The target is a bacterial YCII-related domain-containing protein.

Target sequence: MVHFMLEITYTVPLEQIEPIVAEHRAFLQTGYDQGLLLMAGPQNPRIGGIVIARAASLAAIQAFFANDPYQSANVAEYRFVEFNPVKHQPWLEEWVTGNVE

Starting minibinder sequence: SERERRAALAKLEALPEQHERVMRKLERIYATAKAEGDREGMRAARQQAPQGFRLNAAGHRRIRAQLEEVERQ

Computed backbone of the complex, before any changes:
Amino acid sequence: MVHFMLEITYTVPLEQIEPIVAEHRAFLQTGYDQGLLLMAGPQNPRIGGIVIARAASLAAIQAFFANDPYQSANVAEYRFVEFNPVKHQPWLEEWVTGNVE
Amino acid sequence: SERERRAALAKLEALPEQHERVMRKLERIYATAKAEGDREGMRAARQQAPQGFRLNAAGHRRIRAQLEEVERQ
Repeated sequence: MVHFMLEITYTVPLEQIEPIVAEHRAFLQTGYDQGLLLMAGPQNPRIGGIVIARAASLAAIQAFFANDPYQSANVAEYRFVEFNPVKHQPWLEEWVTGNVE
Repeated sequence: SERERRAALAKLEALPEQHERVMRKLERIYATAKAEGDREGMRAARQQAPQGFRLNAAGHRRIRAQLEEVERQ
């Protein structure tokens, strides 16, 4: 299992993002349901968002996010940063060492 | 309102291009995974294409519902 921090950066004014937020959040919910996502939220200042995720490979998580309404509408750029969570709170052990089914 | 109706119609007209954009990304992801021998990445790219169709259809249904509500006003 590979871990990622996603940096989502808006490429359009926020007023063009707002109408899509609900669809984007519904999309993210499918990632939580599949066990791919731990947490997500807007950046402060709100120039984009951050997502903490896991998948079998980079291509696997890229494939999942290809269906993000923000990508299909071409309103954001995605940067996938792979990292190894070698230090974490004990209650995240199952997330760090577990697998998606 | 006419503004809300116009916005909903514009979203419906954009759905085919959005679908094609997703498919092109998935094709590129698949090709990269294949070149790297990443079988899980190849599988993921293929599996996401059907979900892309369902998500696009769900978006289409939501826009239609918004348009119908505006037309009732």

All structures and binding changes described here are computational predictions, not experimental observations.

## Mutant 1: Arg21Thr

Replacing binder Arg21 with threonine has a strongly negative predicted effect. In the parent, here the starting design, this helix 1 arginine hydrogen-bonds to the backbone of target Ser72 and lies against target Ser72 and Asn74. The mutant cannot be placed reliably, but threonine is probably too short to keep those contacts.

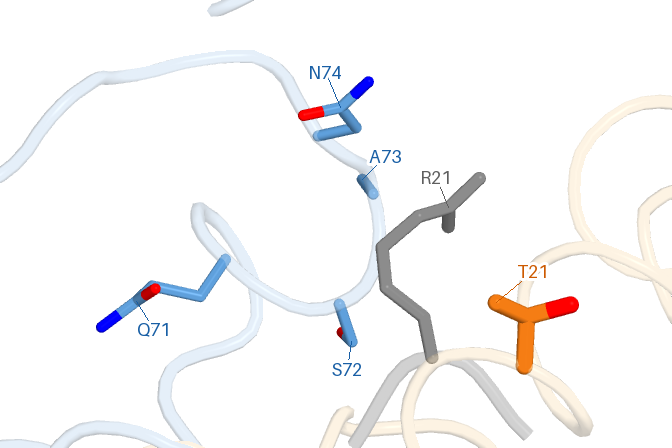
Arg21Thr laid onto the parent's pose, with the old side chain gray, the new one orange, and target Gln71, Ser72, Ala73 and Asn74 blue. In every panel, a dashed line is a polar contact in that particular model; the text follows the consensus of the predictions, so the two can differ.

## Mutant 2: Arg21Phe

For Arg21Phe, the predicted effect is also strongly negative. No dependable binding pose emerges. Phenylalanine offers plenty of packing surface, but its ring cannot donate a hydrogen bond to the backbone of target Ser72, which suggests that bulk alone is no substitute for arginine.

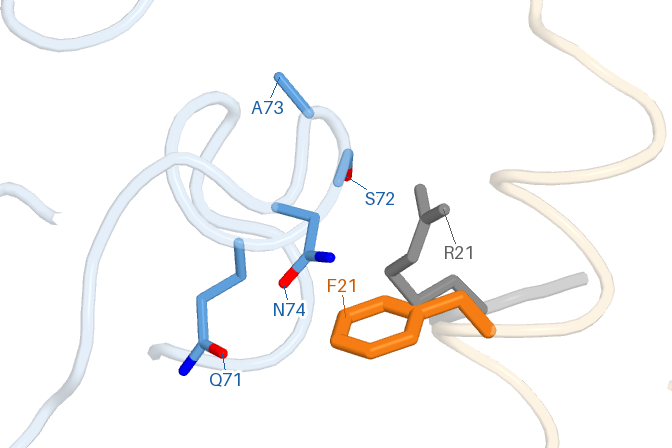
Arg21Phe with target Gln71, Ser72, Ala73 and Asn74.

## Mutant 3: Val22His

The Val22His replacement has a negative predicted effect. The parent's valine, on helix 1, rests against target Ala66 and Ser72. A larger, more polar ring may fit poorly against these small residues, although the mutant's placement is too uncertain to tell.

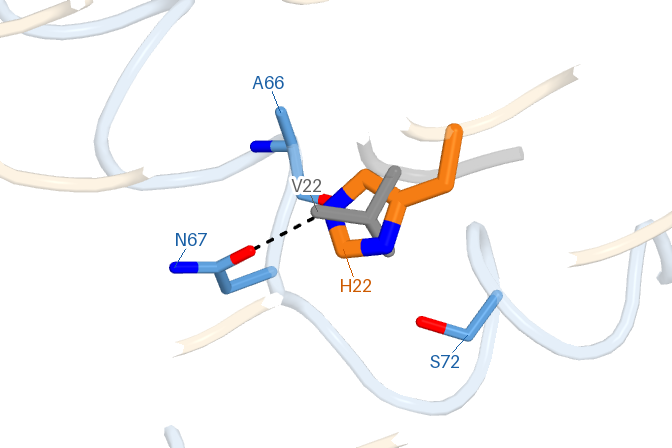
Val22His beside target Ala66, Asn67 and Ser72.

## Mutant 4: Arg21Gln

With Arg21Gln, the predicted effect is negative by a wide margin. Glutamine can donate hydrogen bonds, but it is shorter than arginine and uncharged, and the mutant has no trustworthy pose. Taken with threonine and phenylalanine, it suggests that engaging the backbone of target Ser72 takes both arginine's reach and its polar tip.

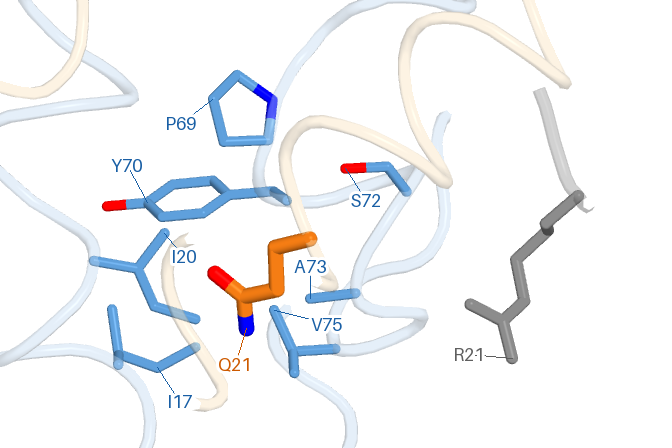
Arg21Gln overlaid on the parent's pose, with target residues including Pro69, Tyr70, Ser72 and Ala73.

## Mutant 5: Ala44Glu

On binder helix 2, Ala44Glu produces a large negative predicted effect. Alanine's methyl group meets target Ala60 in the parent, implying a close approach between the helices. The mutant's geometry is uncertain, but a long, charged side chain probably has too little room there.

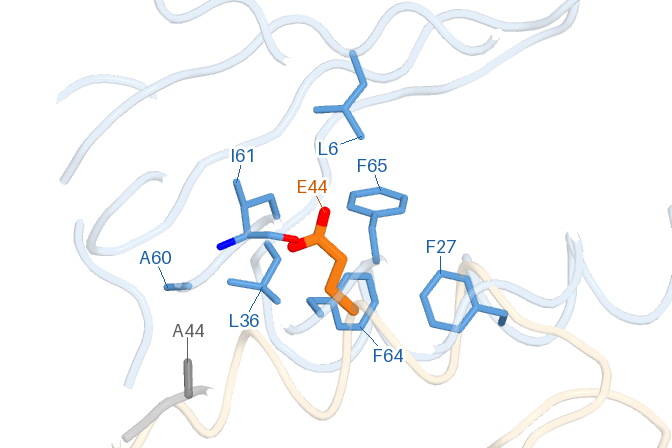
Ala44Glu superimposed on the parent's pose, with target residues including Ala60, Ile61, Phe64 and Phe65.

## Mutant 6: Gln48Ala

The predicted effect of Gln48Ala is positive. The helix 2 glutamine touches target Ala63 and Phe64 and hydrogen-bonds to target Asn67 through both side chain and backbone. Alanine keeps the backbone bond, while binder Arg21 stops packing against target Ser72.

Lost contacts do not explain a gain; perhaps the smaller residue lets the helix settle more comfortably. This mutant becomes the parent.

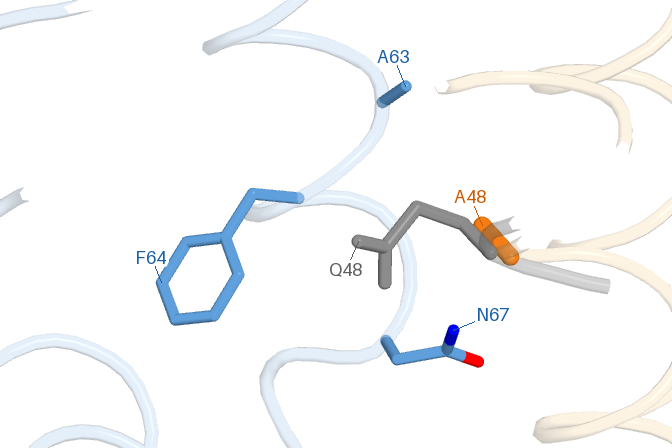
Gln48Ala with target Ala63, Phe64 and Asn67.

## Mutant 7: Gln51Val

Gln51Val has a strongly positive predicted effect. One turn along helix 2 from binder Ala48, the glutamine only grazes target Asn67, whereas valine packs against it. A compact, nonpolar side chain plausibly gives the asparagine a firmer surface and has less flexibility to lose on binding. The new parent carries both Gln48Ala and Gln51Val.

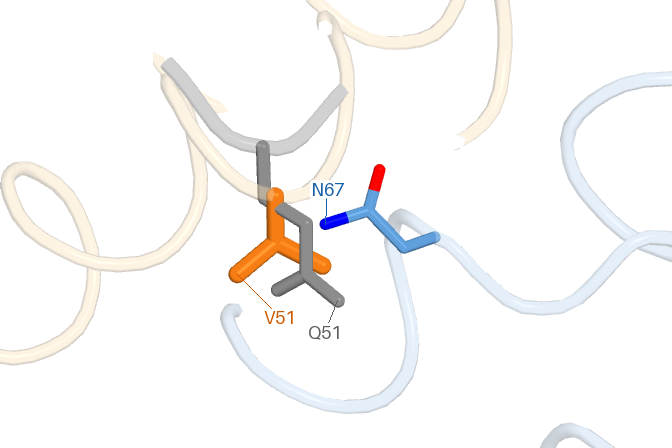
Gln51Val next to target Asn67.

## Mutant 8: Lys25Met

For Lys25Met, the predicted effect is roughly neutral. The helix 1 lysine contacts target Ala66 and hydrogen-bonds to target Gln71. Methionine, similarly long and unbranched, lies against both without the hydrogen bond, so packing seems to compensate for the polar contact. The parent keeps lysine.

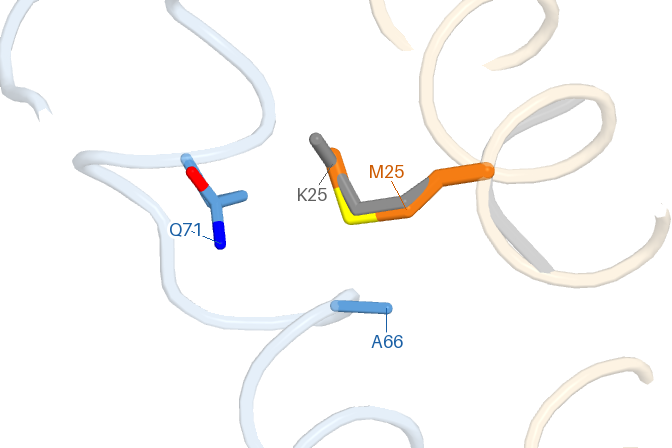
Lys25Met with target Ala66 and Gln71.

## Mutant 9: Leu55Gly

A large negative predicted effect follows from Leu55Gly. Leucine, on helix 2, leans on target Asn67, while glycine makes no lasting contact. Binder Gln18 also loses its packing against target Ala73, binder Gly52 its backbone hydrogen bond to target Asn67, and binder Arg62 its salt bridge to target Glu23. Removing the side chain and loosening the helix may together unsettle the wider interface.

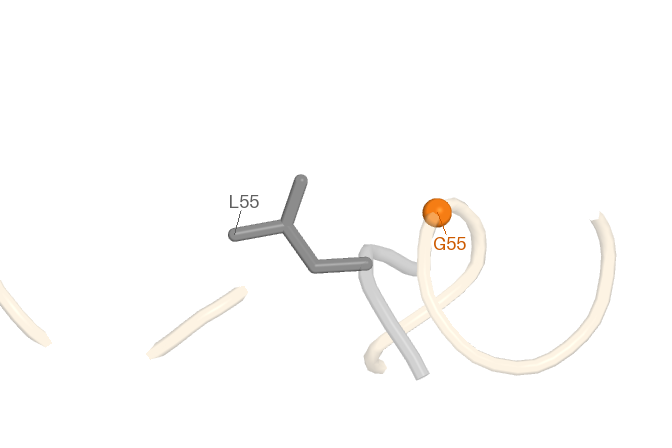
Leu55Gly with the parent laid onto the mutant's pose and no target residue near enough to draw.

## Mutant 10: Ala48Val

The predicted effect of Ala48Val is strongly negative. In the current parent, Ala48 touches target Ala63 and bonds through its backbone to target Asn67. The mutant yields no reliable complex. Valine branches right beside the backbone, which may crowd this close contact and suits a helix less well than alanine does.

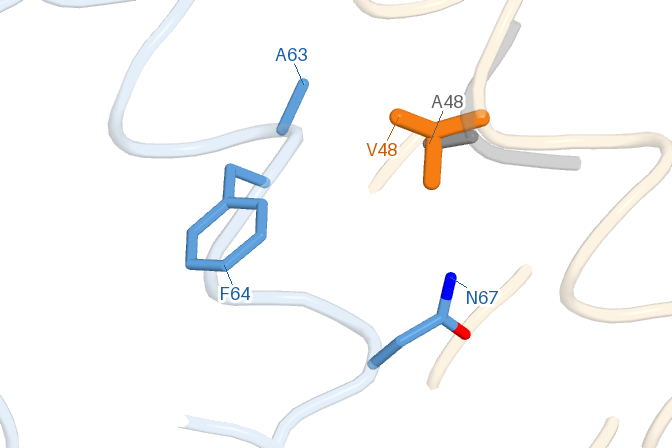
Ala48Val near target Ala63, Phe64 and Asn67.

## Mutant 11: Gln18Asn

Gln18Asn shortens a helix 1 side chain by one carbon, and the predicted effect is sharply negative. Glutamine lies against target Ser72 and Ala73; asparagine keeps only Ser72, adding a hydrogen bond to its backbone. Binder Arg21 gains a bond to the backbone of target Gln71.

However, binder Val22 and Lys25 lose their packing against target Ser72 and Ala66, respectively, and binder Gly52 loses its bond to target Asn67. The new hydrogen bonds apparently come at the expense of the overall fit.

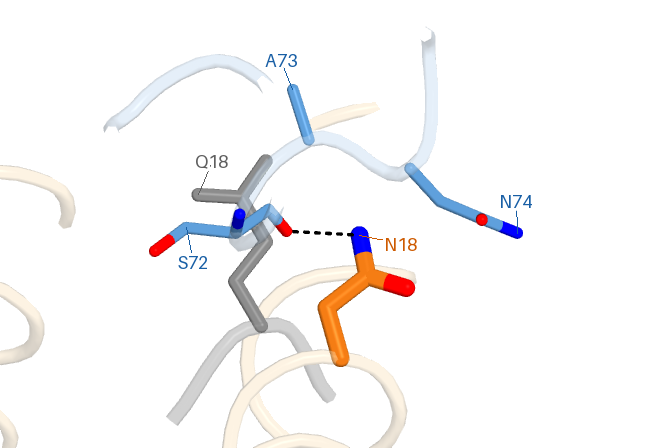
Gln18Asn with target Ser72, Ala73 and Asn74.

## Mutant 12: Gly41Asp

Introducing Gly41Asp gives a strongly negative predicted effect. This glycine, early in helix 2, just brushes target Ser57, Ala59 and Ala60. The mutant cannot be positioned with confidence, but the light contact may mark a gap too narrow for a charged side chain.

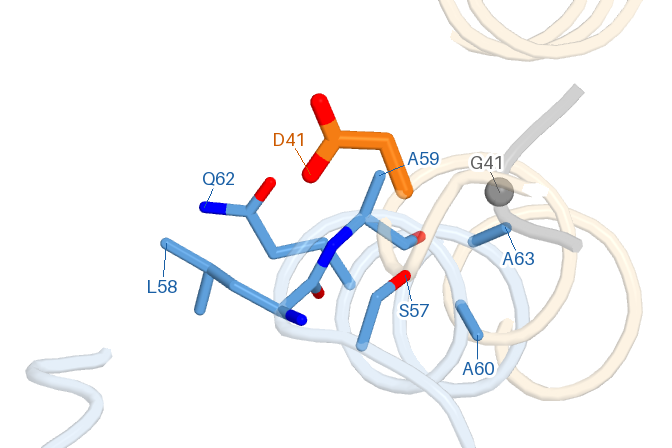
Gly41Asp laid onto the parent's pose, with target residues including Ser57, Ala59 and Ala60.

## Mutant 13: Ala48Thr

With Ala48Thr, the predicted effect is large and negative. Threonine preserves both the packing against target Ala63 and the backbone bond to target Asn67, but binder Gly52 loses its own bond to that asparagine. Threonine branches as valine does, so shape is a likelier problem than polarity.

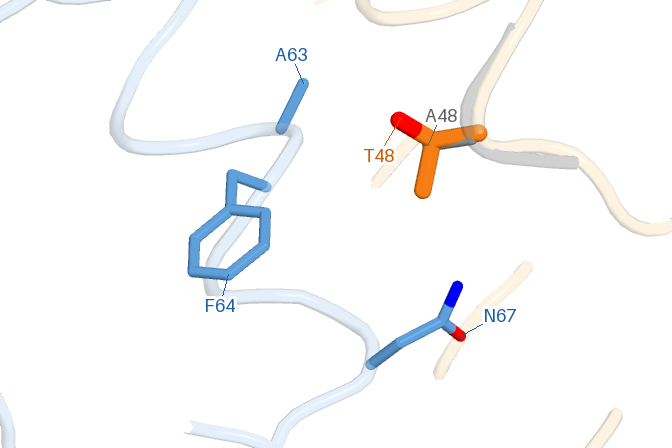
Ala48Thr beside target Ala63, Phe64 and Asn67.

## Mutant 14: Val22Tyr

Val22Tyr is strongly negative in its predicted effect. Valine contacts target Ser72 in the current parent, and no credible pose is found with tyrosine. As with histidine, the ring may need more space than this part of the target helix leaves.

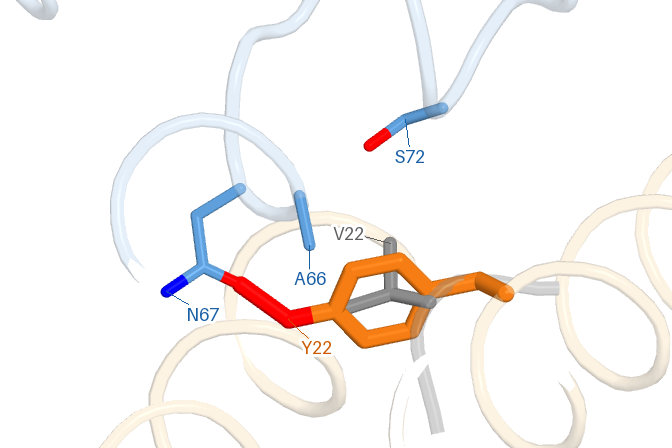
Val22Tyr with target Ala66, Asn67 and Ser72.

## Mutant 15: Val22Trp

The Val22Trp replacement has a large negative predicted effect. Tryptophan trades valine's contact with target Ser72 for packing against target Ala66 and a hydrogen bond to target Asn67. Meanwhile, binder Lys25 and Leu26 both lose target Ala66, and binder Gln18 loses target Ala73. The big ring seems to win its contacts by displacing its neighbours.

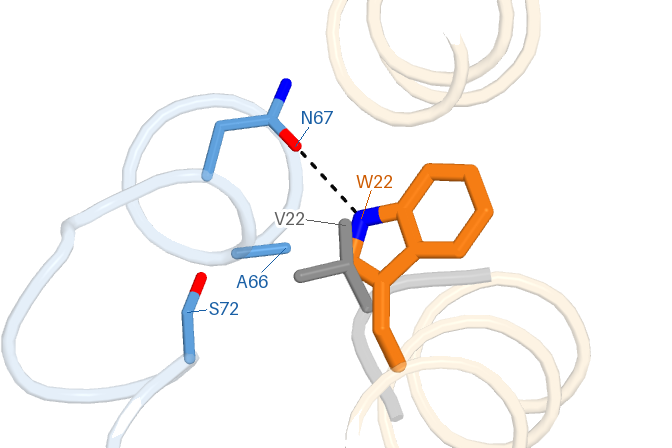
Val22Trp near target Ala66, Asn67 and Ser72.

## Mutant 16: Ala44Leu

For Ala44Leu, the predicted effect is heavily negative. Leucine still meets target Ala60, but binder Ala48 no longer touches target Ala63, and binder Gly52 loses its backbone bond to target Asn67. Leucine may wedge the helices apart. Since charged glutamate also fares badly here, size is the likely common cause.

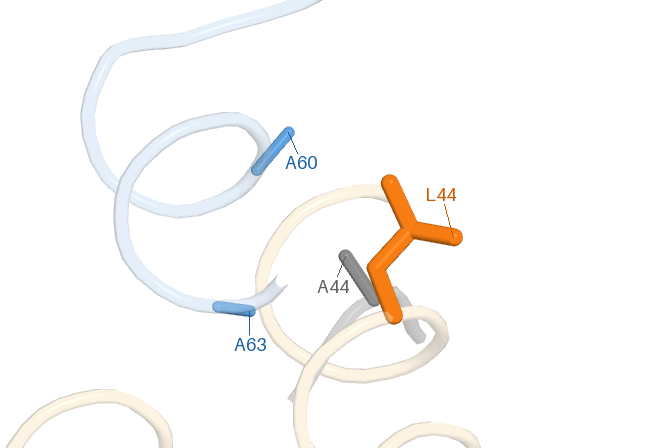
Ala44Leu with target Ala60 and Ala63.

## Mutant 17: Gly59Arg

Gly59Arg brings a positive predicted effect. The helix 2 glycine has no consistent contact with the target, whereas arginine forms a salt bridge with target Glu23. The charge pairing probably accounts for the gain, and replacing glycine may also steady the helix. The replacement is kept.

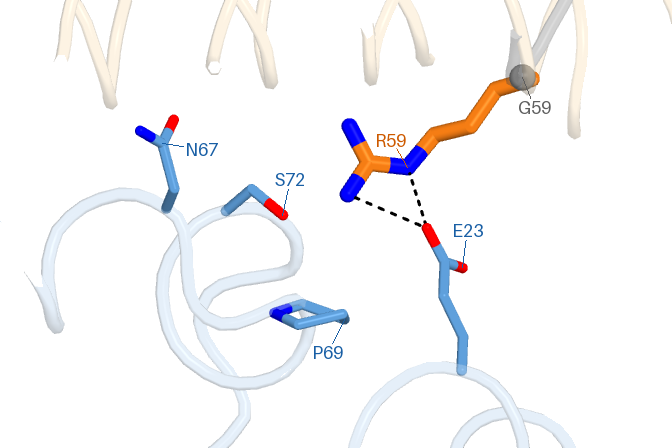
Gly59Arg with target Glu23, Asn67, Pro69 and Ser72.

## The resulting design

The best design combines Gln48Ala, Gln51Val and Gly59Arg, whose joint predicted effect relative to the start is strongly positive. Its interface is modelled with confidence.

Final sequence: SERERRAALAKLEALPEQHERVMRKLERIYATAKAEGDREGMRAARQAAPVGFRLNAARHRRIRAQLEEVERQ

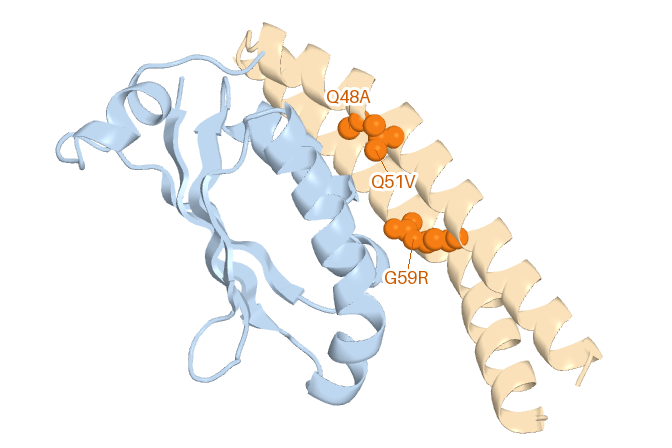
The whole final complex, with the target pale blue, the binder pale orange and the side chains that differ from the start as orange spheres.

## What the target wants from a binder

The predictions favor two helices fitted closely against the target's alanine-rich helical surface. On binder helix 1, they favor Gln18 against target Ser72 and Ala73, the long hydrogen-bond donor Arg21 at the backbone of target Ser72, and a compact valine at position 22. Position 25 accepts lysine or methionine. Binder Leu26 and Ile29 add nonpolar packing along target Ala59 to Ala66, while binder Asp38 and Glu40 meet target Ser57 and Ala56, respectively, though these positions are not varied here.

On binder helix 2, the predictions favor small residues at Gly41, Ala44 and Ala48, followed by nonpolar Val51 and Leu55 against target Asn67, which also bonds to the binder's backbone. Farther along, positively charged binder Arg59 and Arg62 pair with target Glu23.

The predictions disfavor rings at binder position 22, larger side chains at 41 and 44, branching near the backbone at 48, shorter side chains at 18 and 21, and glycine at 55. They also caution against judging a replacement by its own contacts alone, since a new hydrogen bond can come with a poorer fit elsewhere.